Engineer: The surface this minibinder covers is a helical stretch and an adjoining loop on a DUF4878 domain-containing protein from Prevotellaceae.

The target sequence is: MRKLLYFPVLILALACTSAPDAGELAAVAAKGCYDLLIEGKYDDYVAGRYTPDSIPDSYREQLVTNAKMFAGQQQDEHRGIKEVRIVNAKADTARHTAQVFLVFSYGDSTSEEVMVPMVEHRGVWKMK

The 64-residue starting binder is: NKEEKIEILLEINKILVEEILKLGKEMRQSGDGEKNAERSRIIKILQVLLSMTQDKMFEVLESN

The two are predicted to dock like this:
Amino acid sequence: MRKLLYFPVLILALACTSAPDAGELAAVAAKGCYDLLIEGKYDDYVAGRYTPDSIPDSYREQLVTNAKMFAGQQQDEHRGIKEVRIVNAKADTARHTAQVFLVFSYGDSTSEEVMVPMVEHRGVWKMK
Amino acid sequence: NKEEKIEILLEINKILVEEILKLGKEMRQSGDGEKNAERSRIIKILQVLLSMTQDKMFEVLESN
Repeated sequence: MRKLLYFPVLILALACTSAPDAGELAAVAAKGCYDLLIEGKYDDYVAGRYTPDSIPDSYREQLVTNAKMFAGQQQDEHRGIKEVRIVNAKADTARHTAQVFLVFSYGDSTSEEVMVPMVEHRGVWKMK
Repeated sequence: NKEEKIEILLEINKILVEEILKLGKEMRQSGDGEKNAERSRIIKILQVLLSMTQDKMFEVLESN
């Protein structure tokens, strides 16, 4: 007996029901990445950022230096980022991208909403 | 070639970061508000150049 007609329908049903909430996953990744920055874990922060699969060690070291510079600038301008909260996220699953909206709470008692562009690379959400 | 481009971009990035950090140090050591406002404007320009350098680096690294 030919079951070919049911096989395509089953595949479509699994695809429609099995997708995780991409916006939520991207938002958690973005917040987690900035939490690492706040904790001074700059190597781990850099690992949460999108890069091509293979990069020179010297470039990775420069990215860590850039992260330290950013943290120093936030300390100088705002007395540091003290907390990061998720506001919203808008995923484009067809393009494997998302826009994550975070609020940074600063040590000077001000706050700022930022949009973080995200990409899904090899099943992992990374900050672009 | 690709390795040469990467080397040039790394050197540009290093120069920009060093200048940004230098200006930041000068701002912490100086109370001159007018000079510090100028240093801040220069830092913002250098940050744009740094962003462009990083974008170009990604383009070079992905060009295999």

How should I read the comparisons?

Analyst: Every structure and binding outcome here is a computer prediction, not a measurement. The binder meets the target with two helices, and each variant is compared with the current lead, the best design so far.

Engineer: In the binder's first helix, I20 rests against target M69. What does I20W do?

Analyst: It comes out behind in the prediction, with no reliable bound pose. Tryptophan may be too bulky here, and I20 stays.

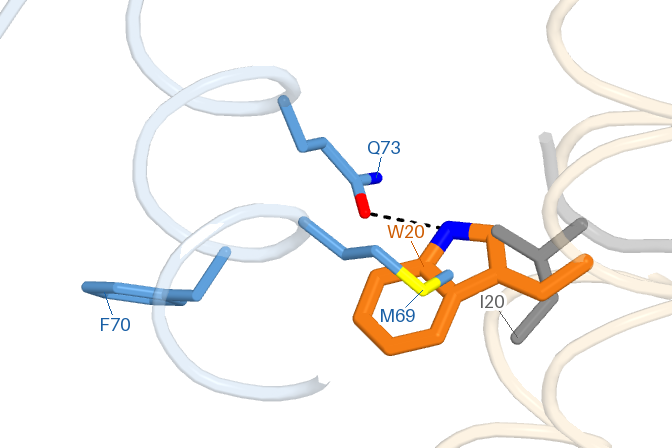
I20W is shown near target M69, F70 and Q73, with the old side chain gray, the new one orange and target residues blue. Throughout, dashed lines are the polar contacts of just the one model drawn; the discussion ignores those that don't recur across predictions.

Engineer: Binder N13, on the same helix, touches target Q62 and hydrogen-bonds to target N66. What about N13M?

Analyst: That variant comes out far ahead and becomes the current lead. Methionine gives up the hydrogen bond but lies against target Y59 as well as Q62, so its longer reach may be what helps.

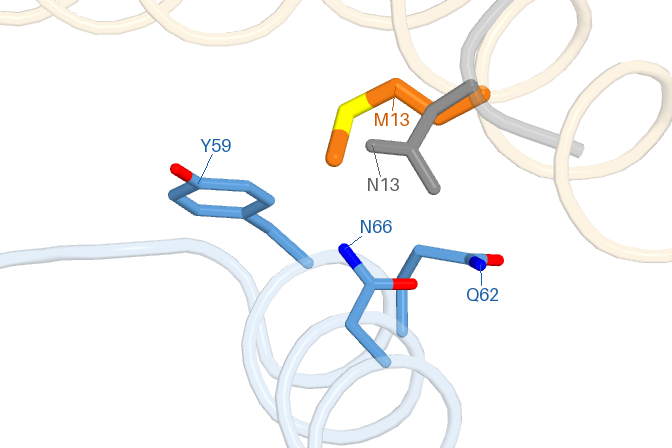
N13M is shown with target Y59, Q62 and N66.

Engineer: Farther along, binder R28 forms a salt bridge with target D76. And R28A?

Analyst: The prediction puts it behind. Alanine makes no lasting contact with the target, and the lost charge pair is the likely cost.

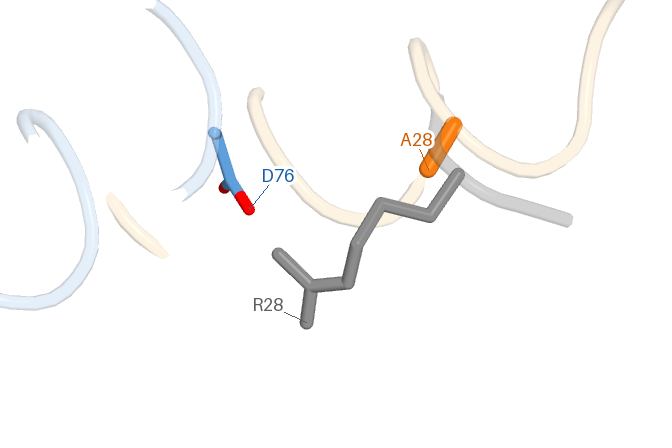
R28A is shown beside target D76.

Engineer: Suppose L10E and V17I come together in the first helix. L10 touches target S58, Y59 and Q62, and V17 touches target M69.

Analyst: The pair comes out far behind and cannot be placed on the target with confidence. A charge against the target's Y59 ring could be costly, but the two effects cannot be separated.

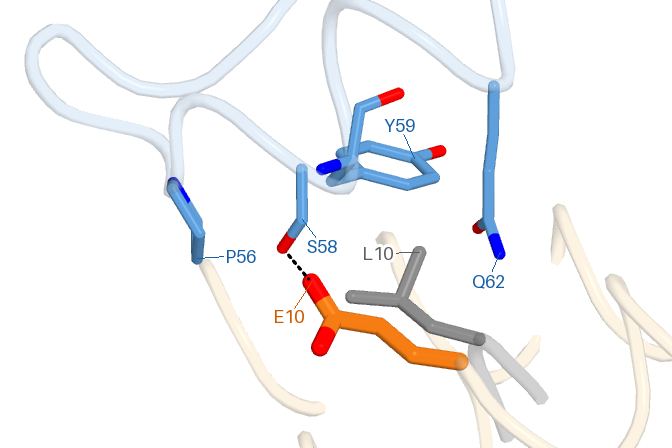
L10E is shown with target P56, S58, Y59 and Q62.

Engineer: What about V17H alone, at that contact with target M69?

Analyst: It falls far behind in the prediction, again without a dependable pose. A larger, more polar ring probably fits poorly where valine meets the methionine.

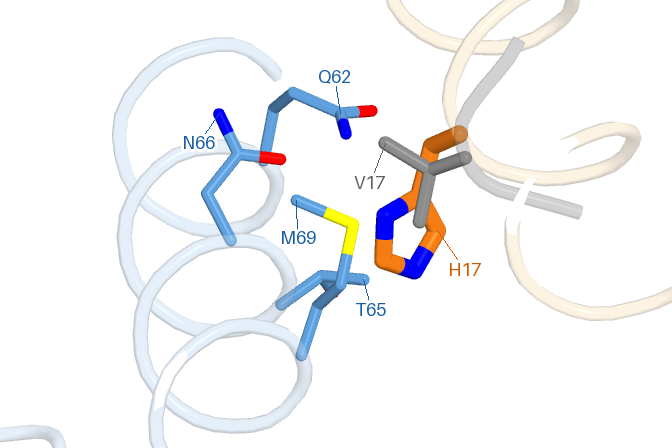
V17H is shown among target Q62, T65, N66 and M69.

Engineer: In the binder's second helix, F58 leans on target Y59. How does F58T fare?

Analyst: It comes out far ahead and is carried forward. Threonine sits against target P52, and binder Q54 gains contact with target L63. The smaller side chain may let the helix settle closer.

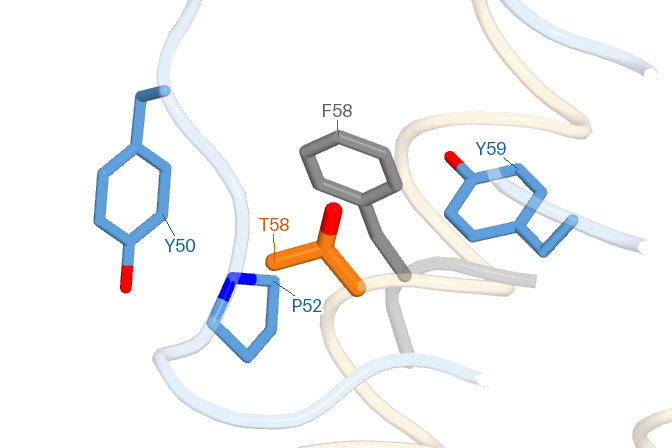
F58T is shown with target Y50, P52 and Y59.

Engineer: A turn along, binder L61 nestles against target P52, I55 and Y59. What happens with L61Y?

Analyst: This variant comes out behind. Tyrosine keeps those partners and adds target P56, while binder L10 loses target S58. The larger ring may nudge the binder out of position.

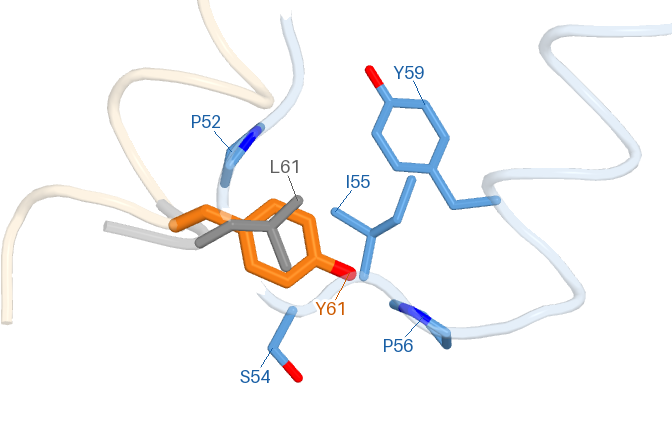
L61Y is shown with target P52, I55, P56 and Y59.

Engineer: Binder L21 touches target M69, while L50, on the second helix, only grazes target N66 and M69. What of L21H with L50Q?

Analyst: Together they land far behind in the prediction. H21 still meets target M69, and Q50 only brushes target N66. Binder T58 and L61 gain loop contacts, while L10 loses target Q62. Added polarity around the target's methionine may hurt, though neither change can be blamed alone.

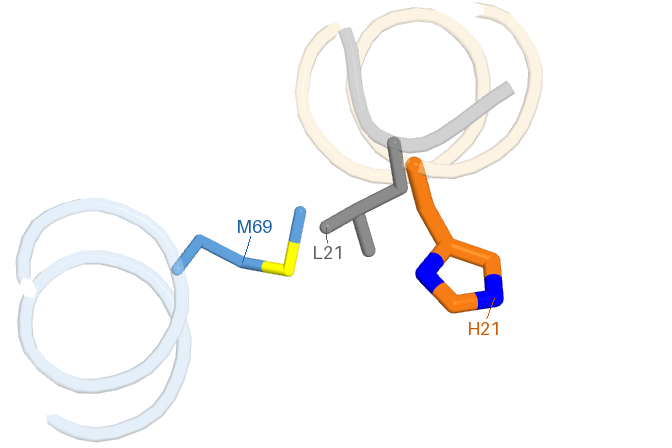
L21H is shown beside target M69.

Engineer: And L50I alone, at that light contact with target N66 and M69?

Analyst: It comes out level, so L50 stays. Isoleucine skims the same residues, suggesting that the exact branching matters little here.

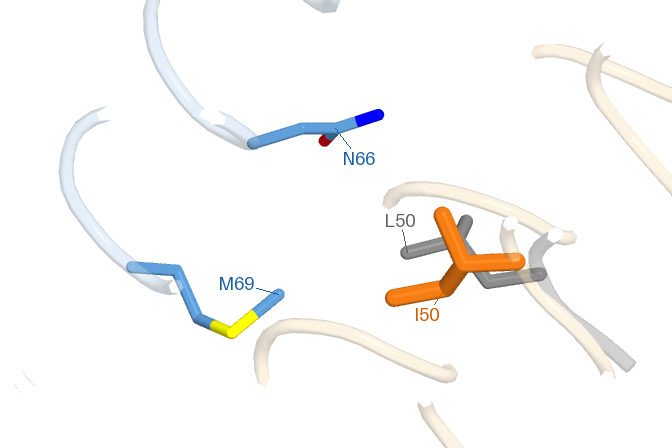
L50I is shown with target N66 and M69.

Engineer: Take L10Y with K14L. Binder L10 lies against target S58, Y59 and Q62, and K14 hardly reaches that Q62.

Analyst: The prediction places this variant far behind. Y10 loses target S58, although L14 now rests on target Q62 and binder T58 and E62 gain contact with target Y50. Tyrosine's bulk or the lost lysine could be responsible.

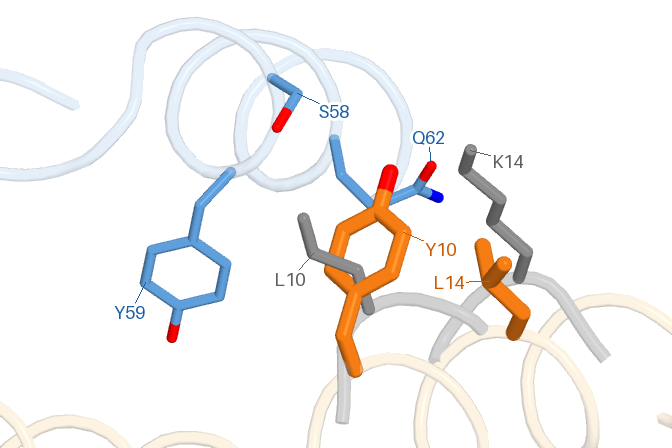
L10Y and K14L are shown with target S58, Y59 and Q62.

Engineer: On the second helix, Q47 hydrogen-bonds to target Q73, and Q54 touches target L63. What do Q47M and Q54E do?

Analyst: They come out ahead, and both join the current lead. M47 lies against target F70 and Q73. E54 keeps target L63 and adds a salt bridge to target R49 and a hydrogen bond to target N66. Binder I43, L50 and T58 also pick up target Q73, N66 and Y50, respectively. The charge pair and the nonpolar packing could each contribute.

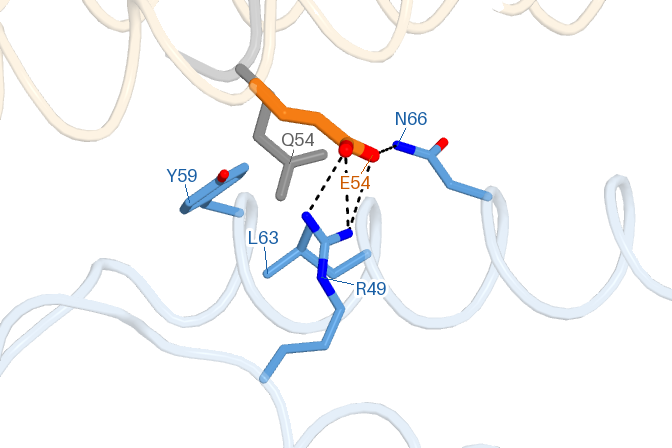
Q54E is shown with target R49, Y59, L63 and N66.

Engineer: Binder M13 now touches target Y59 and Q62. What does M13Q give?

Analyst: A tie in the prediction, so M13 remains. Glutamine keeps target Q62 and trades the Y59 contact for a hydrogen bond to target N66. Asparagine had those same contacts, so length may matter more than polarity, although the surrounding binder has since changed.

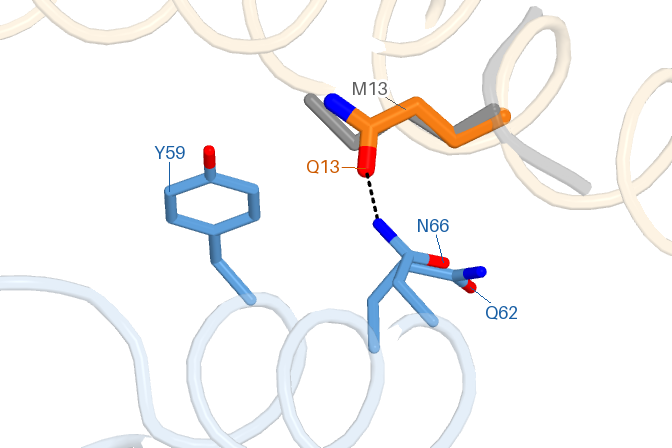
M13Q is shown with target Y59, Q62 and N66.

Engineer: What about R28K, where the binder's arginine pairs with target D76?

Analyst: It comes out even, and R28 is retained. Lysine preserves the salt bridge. Taken with the alanine variant, this suggests that positive charge is what counts.

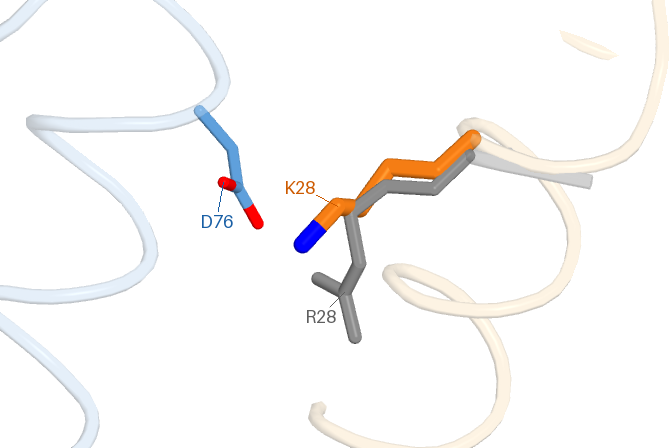
R28K is shown beside target D76.

Engineer: In the second helix, I43 touches target Q73, and L61 meets target P52, I55 and Y59. How do I43H and L61I fare together?

Analyst: They come out behind. H43 hydrogen-bonds to target Q73, and I61 keeps leucine's partners. Binder M47 shifts from target F70 to M69, and binder L50 loses target N66. Packing along the helix may be disturbed by either change.

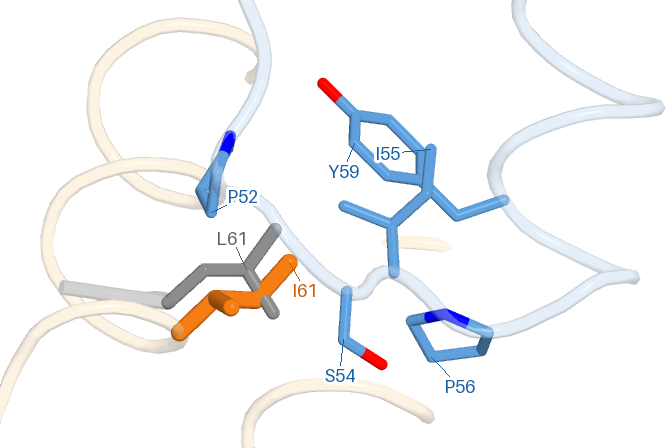
L61I is shown with target P52, I55, P56 and Y59.

Engineer: Binder M57, on that helix, rests on target Y59. And M57E?

Analyst: That one comes out far behind, with no trustworthy pose. The likely problem is burying a negative charge where methionine covered an aromatic ring.

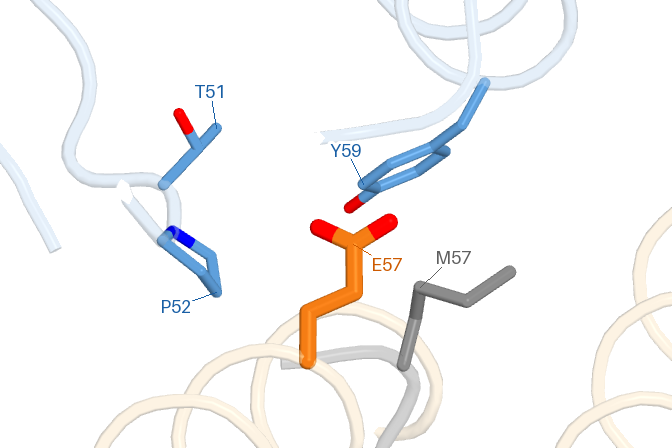
M57E, laid onto the earlier design's pose, is shown with target T51, P52 and Y59.

Engineer: Binder M47 contacts target F70 and Q73, and T58 contacts target Y50 and P52. What about M47L with T58I?

Analyst: The prediction has them level, and neither is kept. L47 moves to target M69, I58 meets target Y50 and T51, and binder L61 loses target I55. Isoleucine branches like threonine and is smaller than phenylalanine, which may explain why it is tolerated.

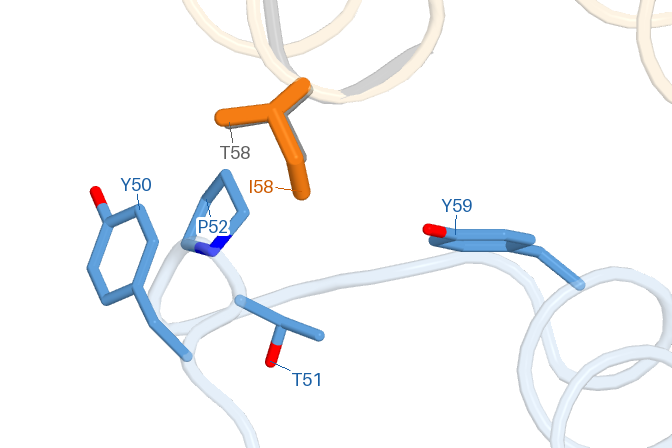
T58I is shown with target Y50, T51, P52 and Y59.

Engineer: Back on the first helix, L21 touches target M69. What does L21W do?

Analyst: It comes out about even, so L21 stays. Tryptophan keeps that contact, and binder M47 also reaches target M69. There seems to be room here for a large, mostly nonpolar side chain.

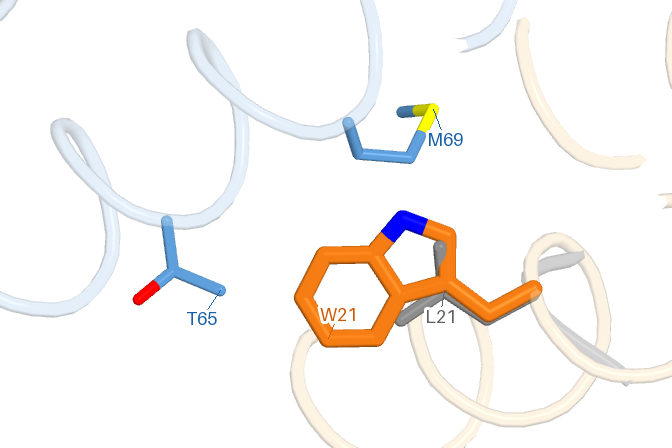
L21W is shown with target T65 and M69.

Engineer: Near the binder's end, E62 hydrogen-bonds to target Y50 and touches target P52. What about E62Q?

Analyst: The variant is level in the prediction and is not carried forward. Glutamine makes both contacts, so the charge appears unnecessary.

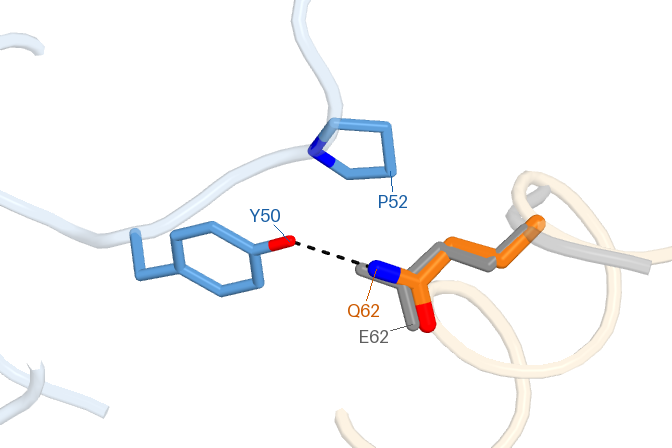
E62Q is shown with target Y50 and P52.

Engineer: And I43V, where the binder's isoleucine lies against target Q73?

Analyst: It also ties with the current lead, which keeps I43. Valine still reaches target Q73, while binder M47 trades that residue for target M69. The shorter side chain seems sufficient.

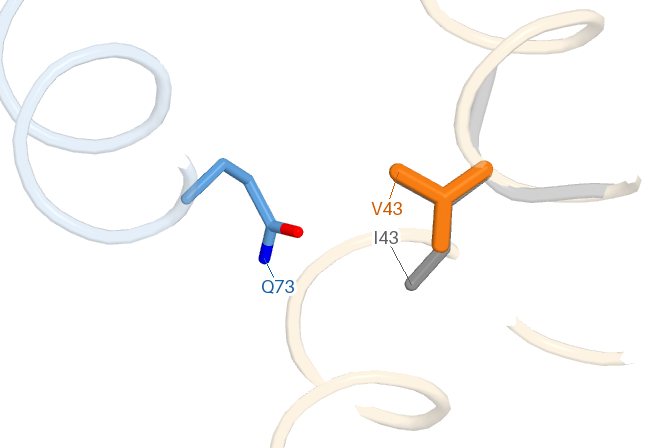
I43V is shown beside target Q73.

Engineer: Which design ranks best overall?

Analyst: The one carrying N13M, Q47M, Q54E and F58T. It comes out far ahead of the start, with a confidently predicted interface.

Its sequence is: NKEEKIEILLEIMKILVEEILKLGKEMRQSGDGEKNAERSRIIKILMVLLSMTEDKMTEVLESN

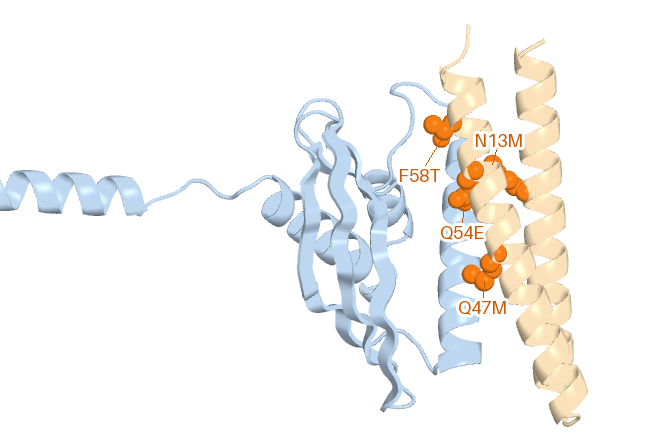
The final complex is shown with the target pale blue, the binder pale orange and side chains that differ from the start as orange spheres.

Engineer: So what does this target want from a binder?

Analyst: The predictions favor nonpolar cover over two spots. Binder L10, M13, M57 and L61 surround target Y59, and binder V17, I20 and L21 gather on target M69. Position 13 also accepts glutamine, and 21 accepts tryptophan. Against the target's loop, a compact residue such as threonine is preferred to phenylalanine at binder position 58, while 43, 47 and 50 tolerate similar nonpolar substitutes.

Around that core, they favor a positive charge at binder position 28 for target D76 and accept glutamate or glutamine at 62 for target Y50. They also favor binder E54, facing target R49 and N66, together with binder M47.

They disfavor large rings at binder positions 20 and 61, histidine at 17 and glutamate at 57. Replacing L10 with glutamate or tyrosine, or making 21 and 50 polar, also looks risky, though that evidence comes only from paired changes.